# Fitting an antibody to an acidic helical surface

This site on a DUF2267 domain-containing protein from a Hyphomicrobiales bacterium poses a problem of desolvation. Its helices and loops are studded with carboxylates, and an antibody Fv that covers them must make up for the water it displaces.

Target sequence: MQDLVISIAAKMGIDEALAEKAVSIVLSLVQSQGDDGLVGQLFEKMPGADALATAGTTAIENGDGGGGLMGKLGGMLGGGAGDIMAAVAQLKSDGLDPSQIKEVGGEVLGFAKEKGGADLVDQITSSIPGLEKFL

Starting Fv: VH: DVKLVESGGGLVKLGGSLKLSCAASGFLFGMYKMSWVRQTPEKRLELVAVINGGGSHTYYPDTVKGRFTISRDNAQNTLYLQMSSLKSEDTALYYCARKSQESFGYIEYWGQGTTLTVSS VL: DVVMTQTPLSLPVSLGDQASISCRSSQSLLGPNGNSYLHWYLQKPGQSPKLLIYKASNRASGVPDRFSGSGSGTDFTLKISRVEAEDLGVYFCSQSIQTLITFGGGTKLEIK

Computed backbone of the complex, before any changes:
Amino acid sequence: MQDLVISIAAKMGIDEALAEKAVSIVLSLVQSQGDDGLVGQLFEKMPGADALATAGTTAIENGDGGGGLMGKLGGMLGGGAGDIMAAVAQLKSDGLDPSQIKEVGGEVLGFAKEKGGADLVDQITSSIPGLEKFL
Amino acid sequence: DVKLVESGGGLVKLGGSLKLSCAASGFLFGMYKMSWVRQTPEKRLELVAVINGGGSHTYYPDTVKGRFTISRDNAQNTLYLQMSSLKSEDTALYYCARKSQESFGYIEYWGQGTTLTVSS
Amino acid sequence: DVVMTQTPLSLPVSLGDQASISCRSSQSLLGPNGNSYLHWYLQKPGQSPKLLIYKASNRASGVPDRFSGSGSGTDFTLKISRVEAEDLGVYFCSQSIQTLITFGGGTKLEIK
Repeated sequence: MQDLVISIAAKMGIDEALAEKAVSIVLSLVQSQGDDGLVGQLFEKMPGADALATAGTTAIENGDGGGGLMGKLGGMLGGGAGDIMAAVAQLKSDGLDPSQIKEVGGEVLGFAKEKGGADLVDQITSSIPGLEKFL
Repeated sequence: DVKLVESGGGLVKLGGSLKLSCAASGFLFGMYKMSWVRQTPEKRLELVAVINGGGSHTYYPDTVKGRFTISRDNAQNTLYLQMSSLKSEDTALYYCARKSQESFGYIEYWGQGTTLTVSS
Repeated sequence: DVVMTQTPLSLPVSLGDQASISCRSSQSLLGPNGNSYLHWYLQKPGQSPKLLIYKASNRASGVPDRFSGSGSGTDFTLKISRVEAEDLGVYFCSQSIQTLITFGGGTKLEIK
């Protein structure tokens, strides 16, 4: 996972801490929204992905991107789209524009295809409604 | 603080239907996998449903598959269990439960439970 | 399905005794990252279950250090070094290696 973080930081001209946080938030969406068995198979081939995904959920919960206290007390916009919007809001609050967010998503999925194979990743992404619109 | 409050339990005849609710607060509800776990009169614990954070994937043991439906409303922070074709062995205390946010998540938090009694 | 077997079913003790509870699984609970996905819960009388130990040996927040978990593969043990009155209740082990979590049958810790 560290190689991916370093590559993204260099490609996008952002520091490694921000790149790691962005990767963590993307992985948290995959973990929360994807099929449990398929995501488990993928993360088995990506050591460290599970820990980063957990950190990503924490980053969204504790961040100032609009999903923080109100998300904990009242709930978010409905369904799986609400979770994606919370993640996007957090990434925007961290200083990423929409094209950078899409680029991080693409780099993470490309890395996942390299490690777990295109078929497994395609099954996962096709099982998350609306995800392809943001990647 | 994480808070889970179940409601909707009661007395139902064999073959009947009932819908349970769980009001959740204190966490980002839509990011967490949720489950229903029941405790039988013999005090055995059985997980009867799991749902992912977005509500798009659900999982059931064979004992309830086809009769129980887990769902969630992330706008209202509410988890549901629709039960139908109820059998006497469905008599139990039903807990709302939050799984840890990880690939092999365990149950971190339990509600107080709501009782279903199925009578002949 | 992973079958979880606990022994003993009942464990009468005197306060201050050491207690030991065994849990066996029908298949390995070892995950790809080296964690064992075996967890312990305590249900005190009149209460819902509460997490005690997660991933074989990690104490949940607020759990005293007299509780310890150990084991590997399919065999796991919960130990209480000095039983106190607040420790009485039913202990359950549980696996999370599968999405559909299963539980042991429970061990009742009670005063003899």

Nothing was measured at the bench: structures and outcomes alike were computed predictions. H: and L: mark the antibody's heavy and light chains, and unprefixed residues are the target's. Numbering runs sequentially along each chain. The starting Fv served as the first working design.

## 1. H:Leu28 to Ile, H:Tyr32 to Asn

In CDR-H1, H:Leu28 lay against Ile60, Glu61, Gly71 and Met76, its backbone hydrogen-bonded to Glu61. H:Tyr32 touched Thr57 and also bonded to Glu61. These mutations were expected to hurt and were dropped. Isoleucine kept only its packing with Ile60 and Glu61, and asparagine found no steady partner, so the loop probably covered this patch less well.

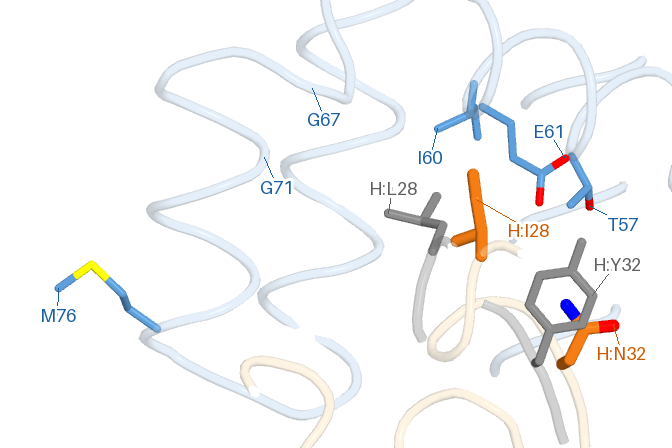
H:Leu28 to Ile and H:Tyr32 to Asn near Thr57, Ile60 and Glu61, with old side chains gray, new ones orange and target residues blue. Only one of the repeated predictions is pictured each time, with dashes for its possible hydrogen bonds; the text counts only contacts that most of the models share.

## 2. H:Leu28 to Gln, H:Gly30 to Asn, H:Ser56 to Lys

Near H:Leu28 and its Ile60 patch, H:Gly30 grazed Gln33 and Asp83, while H:Ser56 in CDR-H2 rested on Pro129. This step was expected to hurt badly and was discarded. The complex could not be modelled reliably, leaving no contacts to explain why.

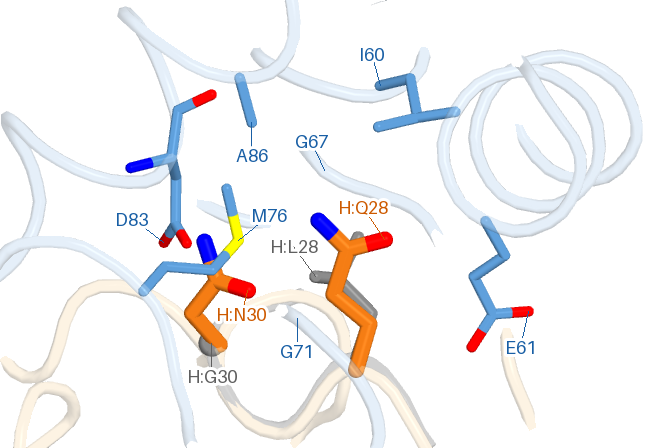
H:Leu28 to Gln and H:Gly30 to Asn, laid onto the earlier pose near Ile60, Glu61 and Asp83.

## 3. H:Gly30 to Thr, H:Ser56 to Thr, H:Ser103 to Ala

H:Gly30 bordered Asp83, H:Ser56 touched Pro129, and H:Ser103 in CDR-H3 hydrogen-bonded to Asp50 through backbone and side chain. Expected to hurt, the combination was set aside. H:Thr30 bonded to Asp83 and H:Thr56 stayed on Pro129, but H:Ala103 left Asp50 for Gly40. That loss may have outweighed the gains, although other contacts shifted too.

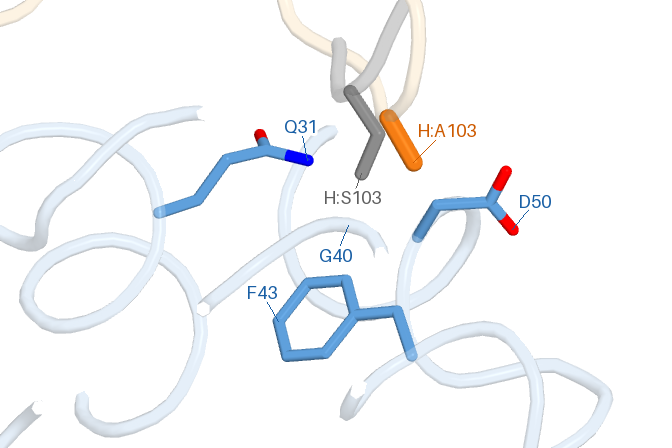
H:Ser103 to Ala with Gly40, Phe43 and Asp50.

## 4. H:Leu28 to Arg, H:Tyr32 to His, H:Gln101 to Leu

H:Leu28 and H:Tyr32 both engaged Glu61, while H:Gln101 touched Thr57 and bonded through its backbone to Thr54. Little change was expected, and the working design stood. Arginine formed a salt bridge with Asp83, histidine still bonded to Glu61, and H:Leu101 met Thr54 and Thr57, its backbone now bonding to Gln31. Lost packing around Met76 perhaps offset the gains.

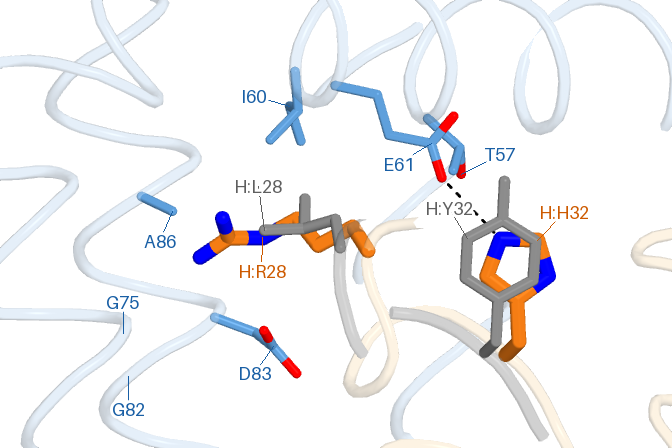
H:Leu28 to Arg and H:Tyr32 to His with Ile60, Glu61 and Asp83.

## 5. H:Gly53 to Arg, H:Ser103 to Gly

H:Gly53 hydrogen-bonded to Ser32, backbone to backbone, and H:Ser103 held Asp50. The pair was expected to hurt severely and went no further. No dependable pose emerged. Arginine may have crowded the close backbone approach, though glycine could also have loosened CDR-H3.

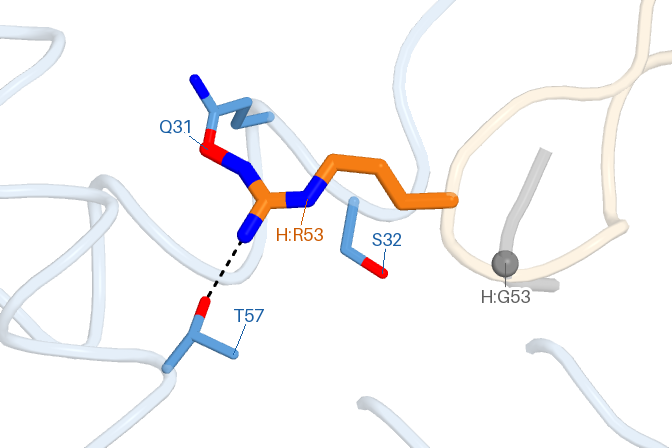
H:Gly53 to Arg with Gln31, Ser32 and Thr57.

## 6. H:Phe29 to Gln, H:Gly53 to Leu

H:Phe29 only brushed Gly71, whereas H:Gly53 paired with the Ser32 backbone. Replacing them was expected to hurt greatly, so both stayed. The binding geometry was again uncertain. Crowding at H:53 was plausible, but so was disruption of CDR-H1, which this phenylalanine commonly supports.

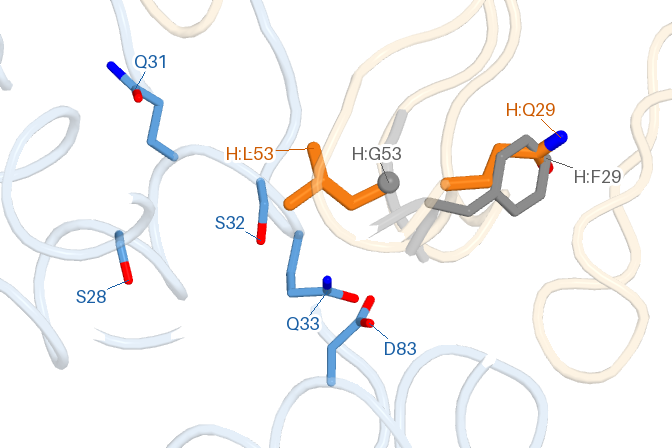
H:Gly53 to Leu and H:Phe29 to Gln, superposed on the earlier pose near Ser32, Gln33 and Asp83.

## 7. H:Ser103 to Asp, L:Pro32 to Leu

H:Ser103 bonded to Asp50, and L:Pro32 in CDR-L1 leaned on Glu44. The mutations were expected to hurt badly and were abandoned. Without a trustworthy pose, repulsion between the new aspartate and Asp50 remained only a reasonable guess.

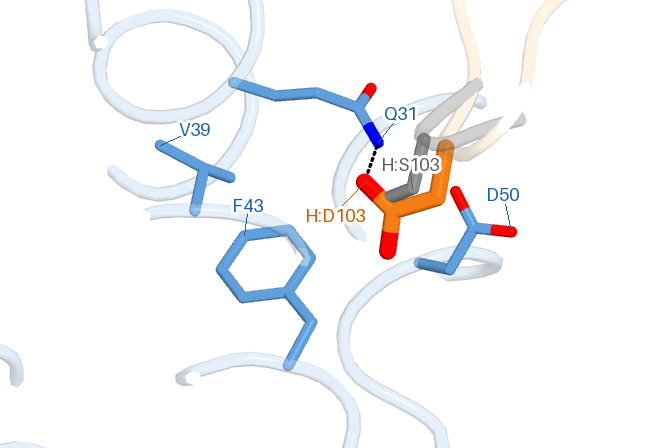
H:Ser103 to Asp with Val39, Phe43 and Asp50.

## 8. L:Pro32 to Ser, L:Ser36 to Asn

L:Pro32 contacted Glu44, while L:Ser36 had no consistent target partner. Together the mutations were expected to help, and both entered the working design. The L:Ser32 backbone bonded to Glu44, H:Phe104 settled against Gly40 and Glu44, and L:Asn36 remained unengaged. Removing proline frees a backbone NH that suits a carboxylate, a likely explanation, although neither mutation was tried alone.

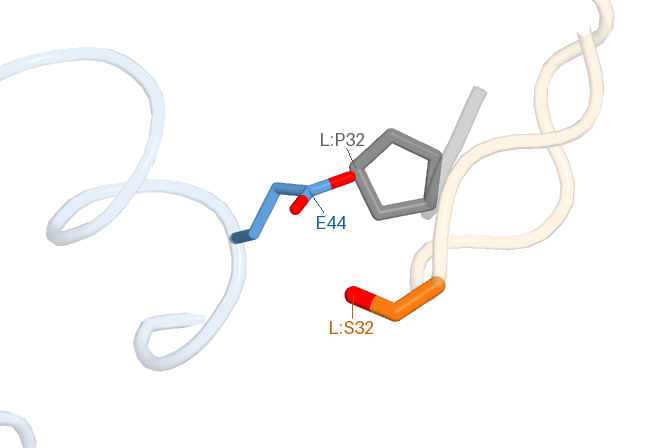
L:Pro32 to Ser beside Glu44.

## 9. H:Gly30 to Ser, H:Lys33 to Arg, L:Asn33 to Ser

H:Gly30 skimmed Ser32, Gln33 and Asp83, and L:Asn33 scarcely reached Glu44. H:Lys33 bonded to Gln31 and formed a salt bridge with Asp36. This step was expected to help and was carried forward whole.

H:Ser30 bonded to Asp83, and H:Arg33 kept the Asp36 bridge, joined by H:Lys99. L:Ser33 engaged Glu44 through backbone and hydroxyl, and L:Tyr37 bonded there too. Better-satisfied carboxylates probably compensated for losses such as the bond from H:Tyr32 to Glu61.

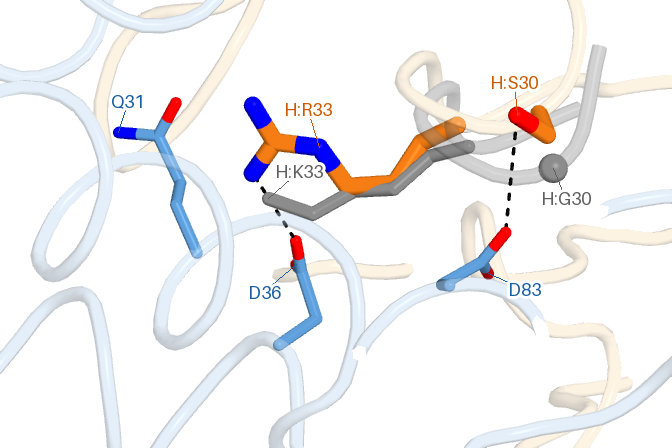
H:Lys33 to Arg and H:Gly30 to Ser with Gln31, Asp36 and Asp83.

## 10. H:Tyr32 to Arg, H:Ser103 to Ala

By now H:Tyr32 rested only on Thr57, while H:Ser103 still bonded to Asp50. The pair, expected to help, joined the working design. Arginine hardly touched Thr57, though its charge may have suited the acidic surface. Alanine nestled against Gly40, Phe43 and Glu44 while keeping the backbone bond to Asp50. It had lacked that bond in step 3, suggesting that its value depended on its surroundings.

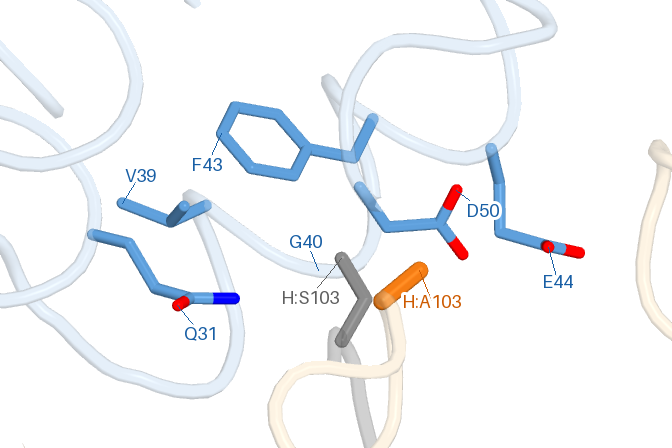
H:Ser103 to Ala among Gly40, Phe43, Glu44 and Asp50.

## 11. H:Gly53 to Ala, H:Phe104 to Tyr

H:Gly53 met the Ser32 backbone, and H:Phe104 covered Gly40, Gln41 and Glu44. These small additions were expected to hurt severely and were rejected. Alanine kept the backbone bond and pressed against Ser32, but H:Asn52 and H:Ser56 lost their bonds to the Ser32 and Gln33 backbones, respectively. Tyrosine lost Gln41. The methyl may have displaced CDR-H2, although the tyrosine could have shared the blame.

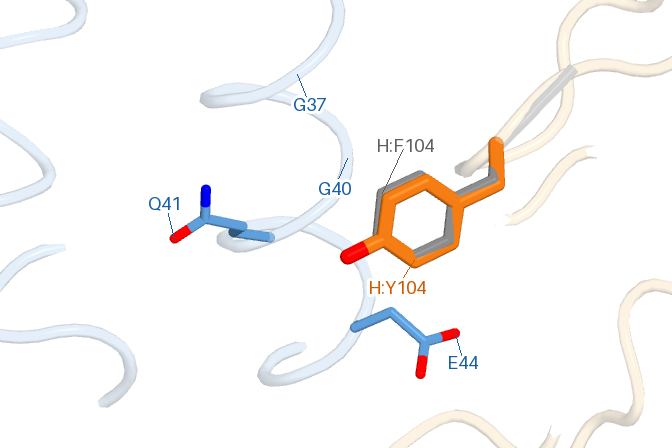
H:Phe104 to Tyr with Gly40, Gln41 and Glu44.

## 12. H:Gly54 to Lys, H:Tyr59 to Met

H:Gly54 bonded to the Ser32 backbone, while H:Tyr59 lay across Asp35 and Asp36, hydrogen-bonding to both. Expected to hurt greatly, this step was not kept. Lysine preserved the backbone bond and reached Gln33, Gly80 and Pro129, but methionine made no lasting contact, and L:Thr99 lost its bond to Asp36. Depriving those aspartates of partners probably cost more than the new packing returned.

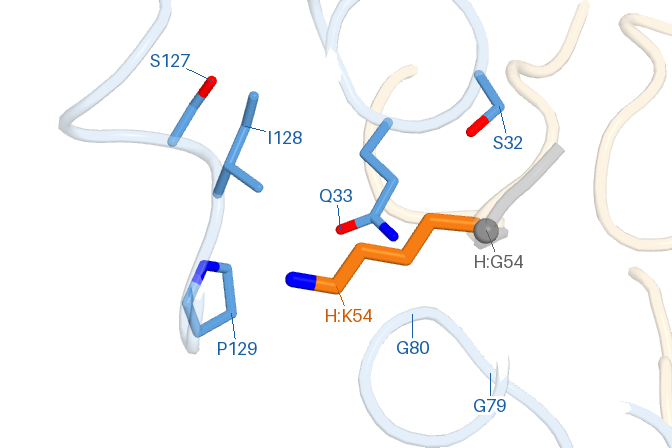
H:Gly54 to Lys with Ser32, Gln33, Gly80 and Pro129.

## 13. H:Ala103 to Leu, L:Ser33 to Asn

H:Ala103 sat against Gly40, Phe43 and Glu44, and L:Ser33 bonded to Glu44. The mutations were expected to hurt badly, leaving the working design unchanged. Leucine reached Val39 but lost Glu44, asparagine disengaged, and H:Asn52 and H:Gly54 lost bonds to the target backbone. Both the missing serine bonds and a shift forced by leucine's bulk could have contributed.

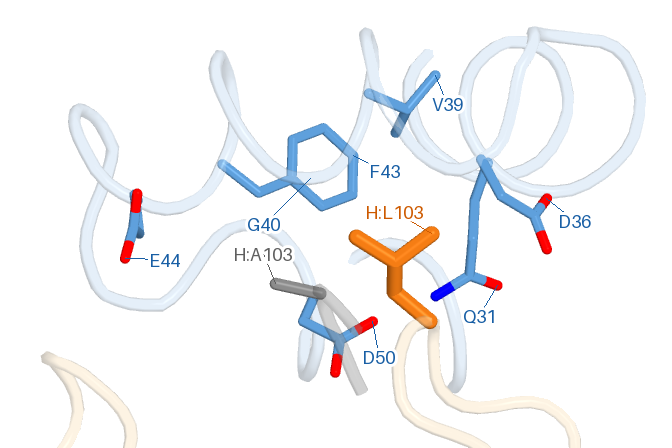
H:Ala103 to Leu with Val39, Gly40, Phe43 and Asp50.

## 14. H:Gly54 to Arg, H:Tyr59 to Asp

H:Gly54 paired with Ser32, and H:Tyr59 with Asp35 and Asp36. This exchange was expected to hurt severely and was dropped. Arginine bonded to Gln33 and touched Gly80 and Pro129, while aspartate found no stable partner. As in step 12, losing tyrosine was a likely cause, here perhaps compounded by charge repulsion, but its effect was never separated from that of losing glycine.

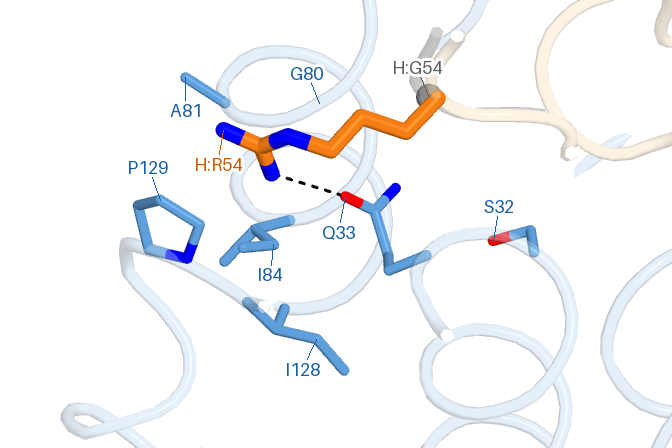
H:Gly54 to Arg with Ser32, Gln33, Gly80 and Pro129.

## What this target wants

The best design came from step 10 and was predicted to be far better than the start, with a confidently modelled interface. It carried H:Gly30 to Ser, H:Tyr32 to Arg, H:Lys33 to Arg, H:Ser103 to Ala, L:Pro32 to Ser, L:Asn33 to Ser and L:Ser36 to Asn.

Final Fv: VH: DVKLVESGGGLVKLGGSLKLSCAASGFLFSMRRMSWVRQTPEKRLELVAVINGGGSHTYYPDTVKGRFTISRDNAQNTLYLQMSSLKSEDTALYYCARKSQEAFGYIEYWGQGTTLTVSS VL: DVVMTQTPLSLPVSLGDQASISCRSSQSLLGSSGNNYLHWYLQKPGQSPKLLIYKASNRASGVPDRFSGSGSGTDFTLKISRVEAEDLGVYFCSQSIQTLITFGGGTKLEIK

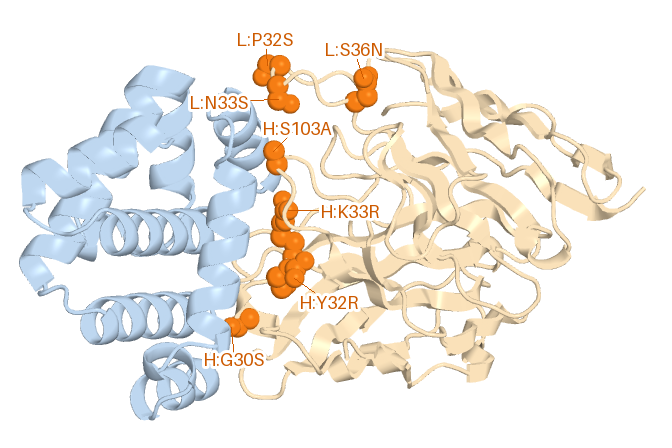
The final complex, with the target pale blue, the binder pale orange and side chains differing from the start as orange spheres.

The predictions favored hydrogen-bond donors and positive charges placed against the carboxylates. Serines at L:32 and L:33, with L:Tyr37, served Glu44, and H:Ser30 served Asp83. H:Arg33, H:Lys99 and L:Thr99 surrounded Asp36, with H:Tyr59 spanning it and Asp35. The favored packing came from H:Leu28 near Ile60, and from a small H:Ala103 beside an aromatic H:Phe104 around Gly40.

They also favored glycines at H:53 and H:54, where CDR-H2 ran close along the target backbone. Designs that enlarged either glycine, replaced H:Tyr59, or put aspartate or leucine at H:103 were all predicted to be far worse, even when they added contacts. Because mutations always came in groups, these preferences for individual positions remained inferences.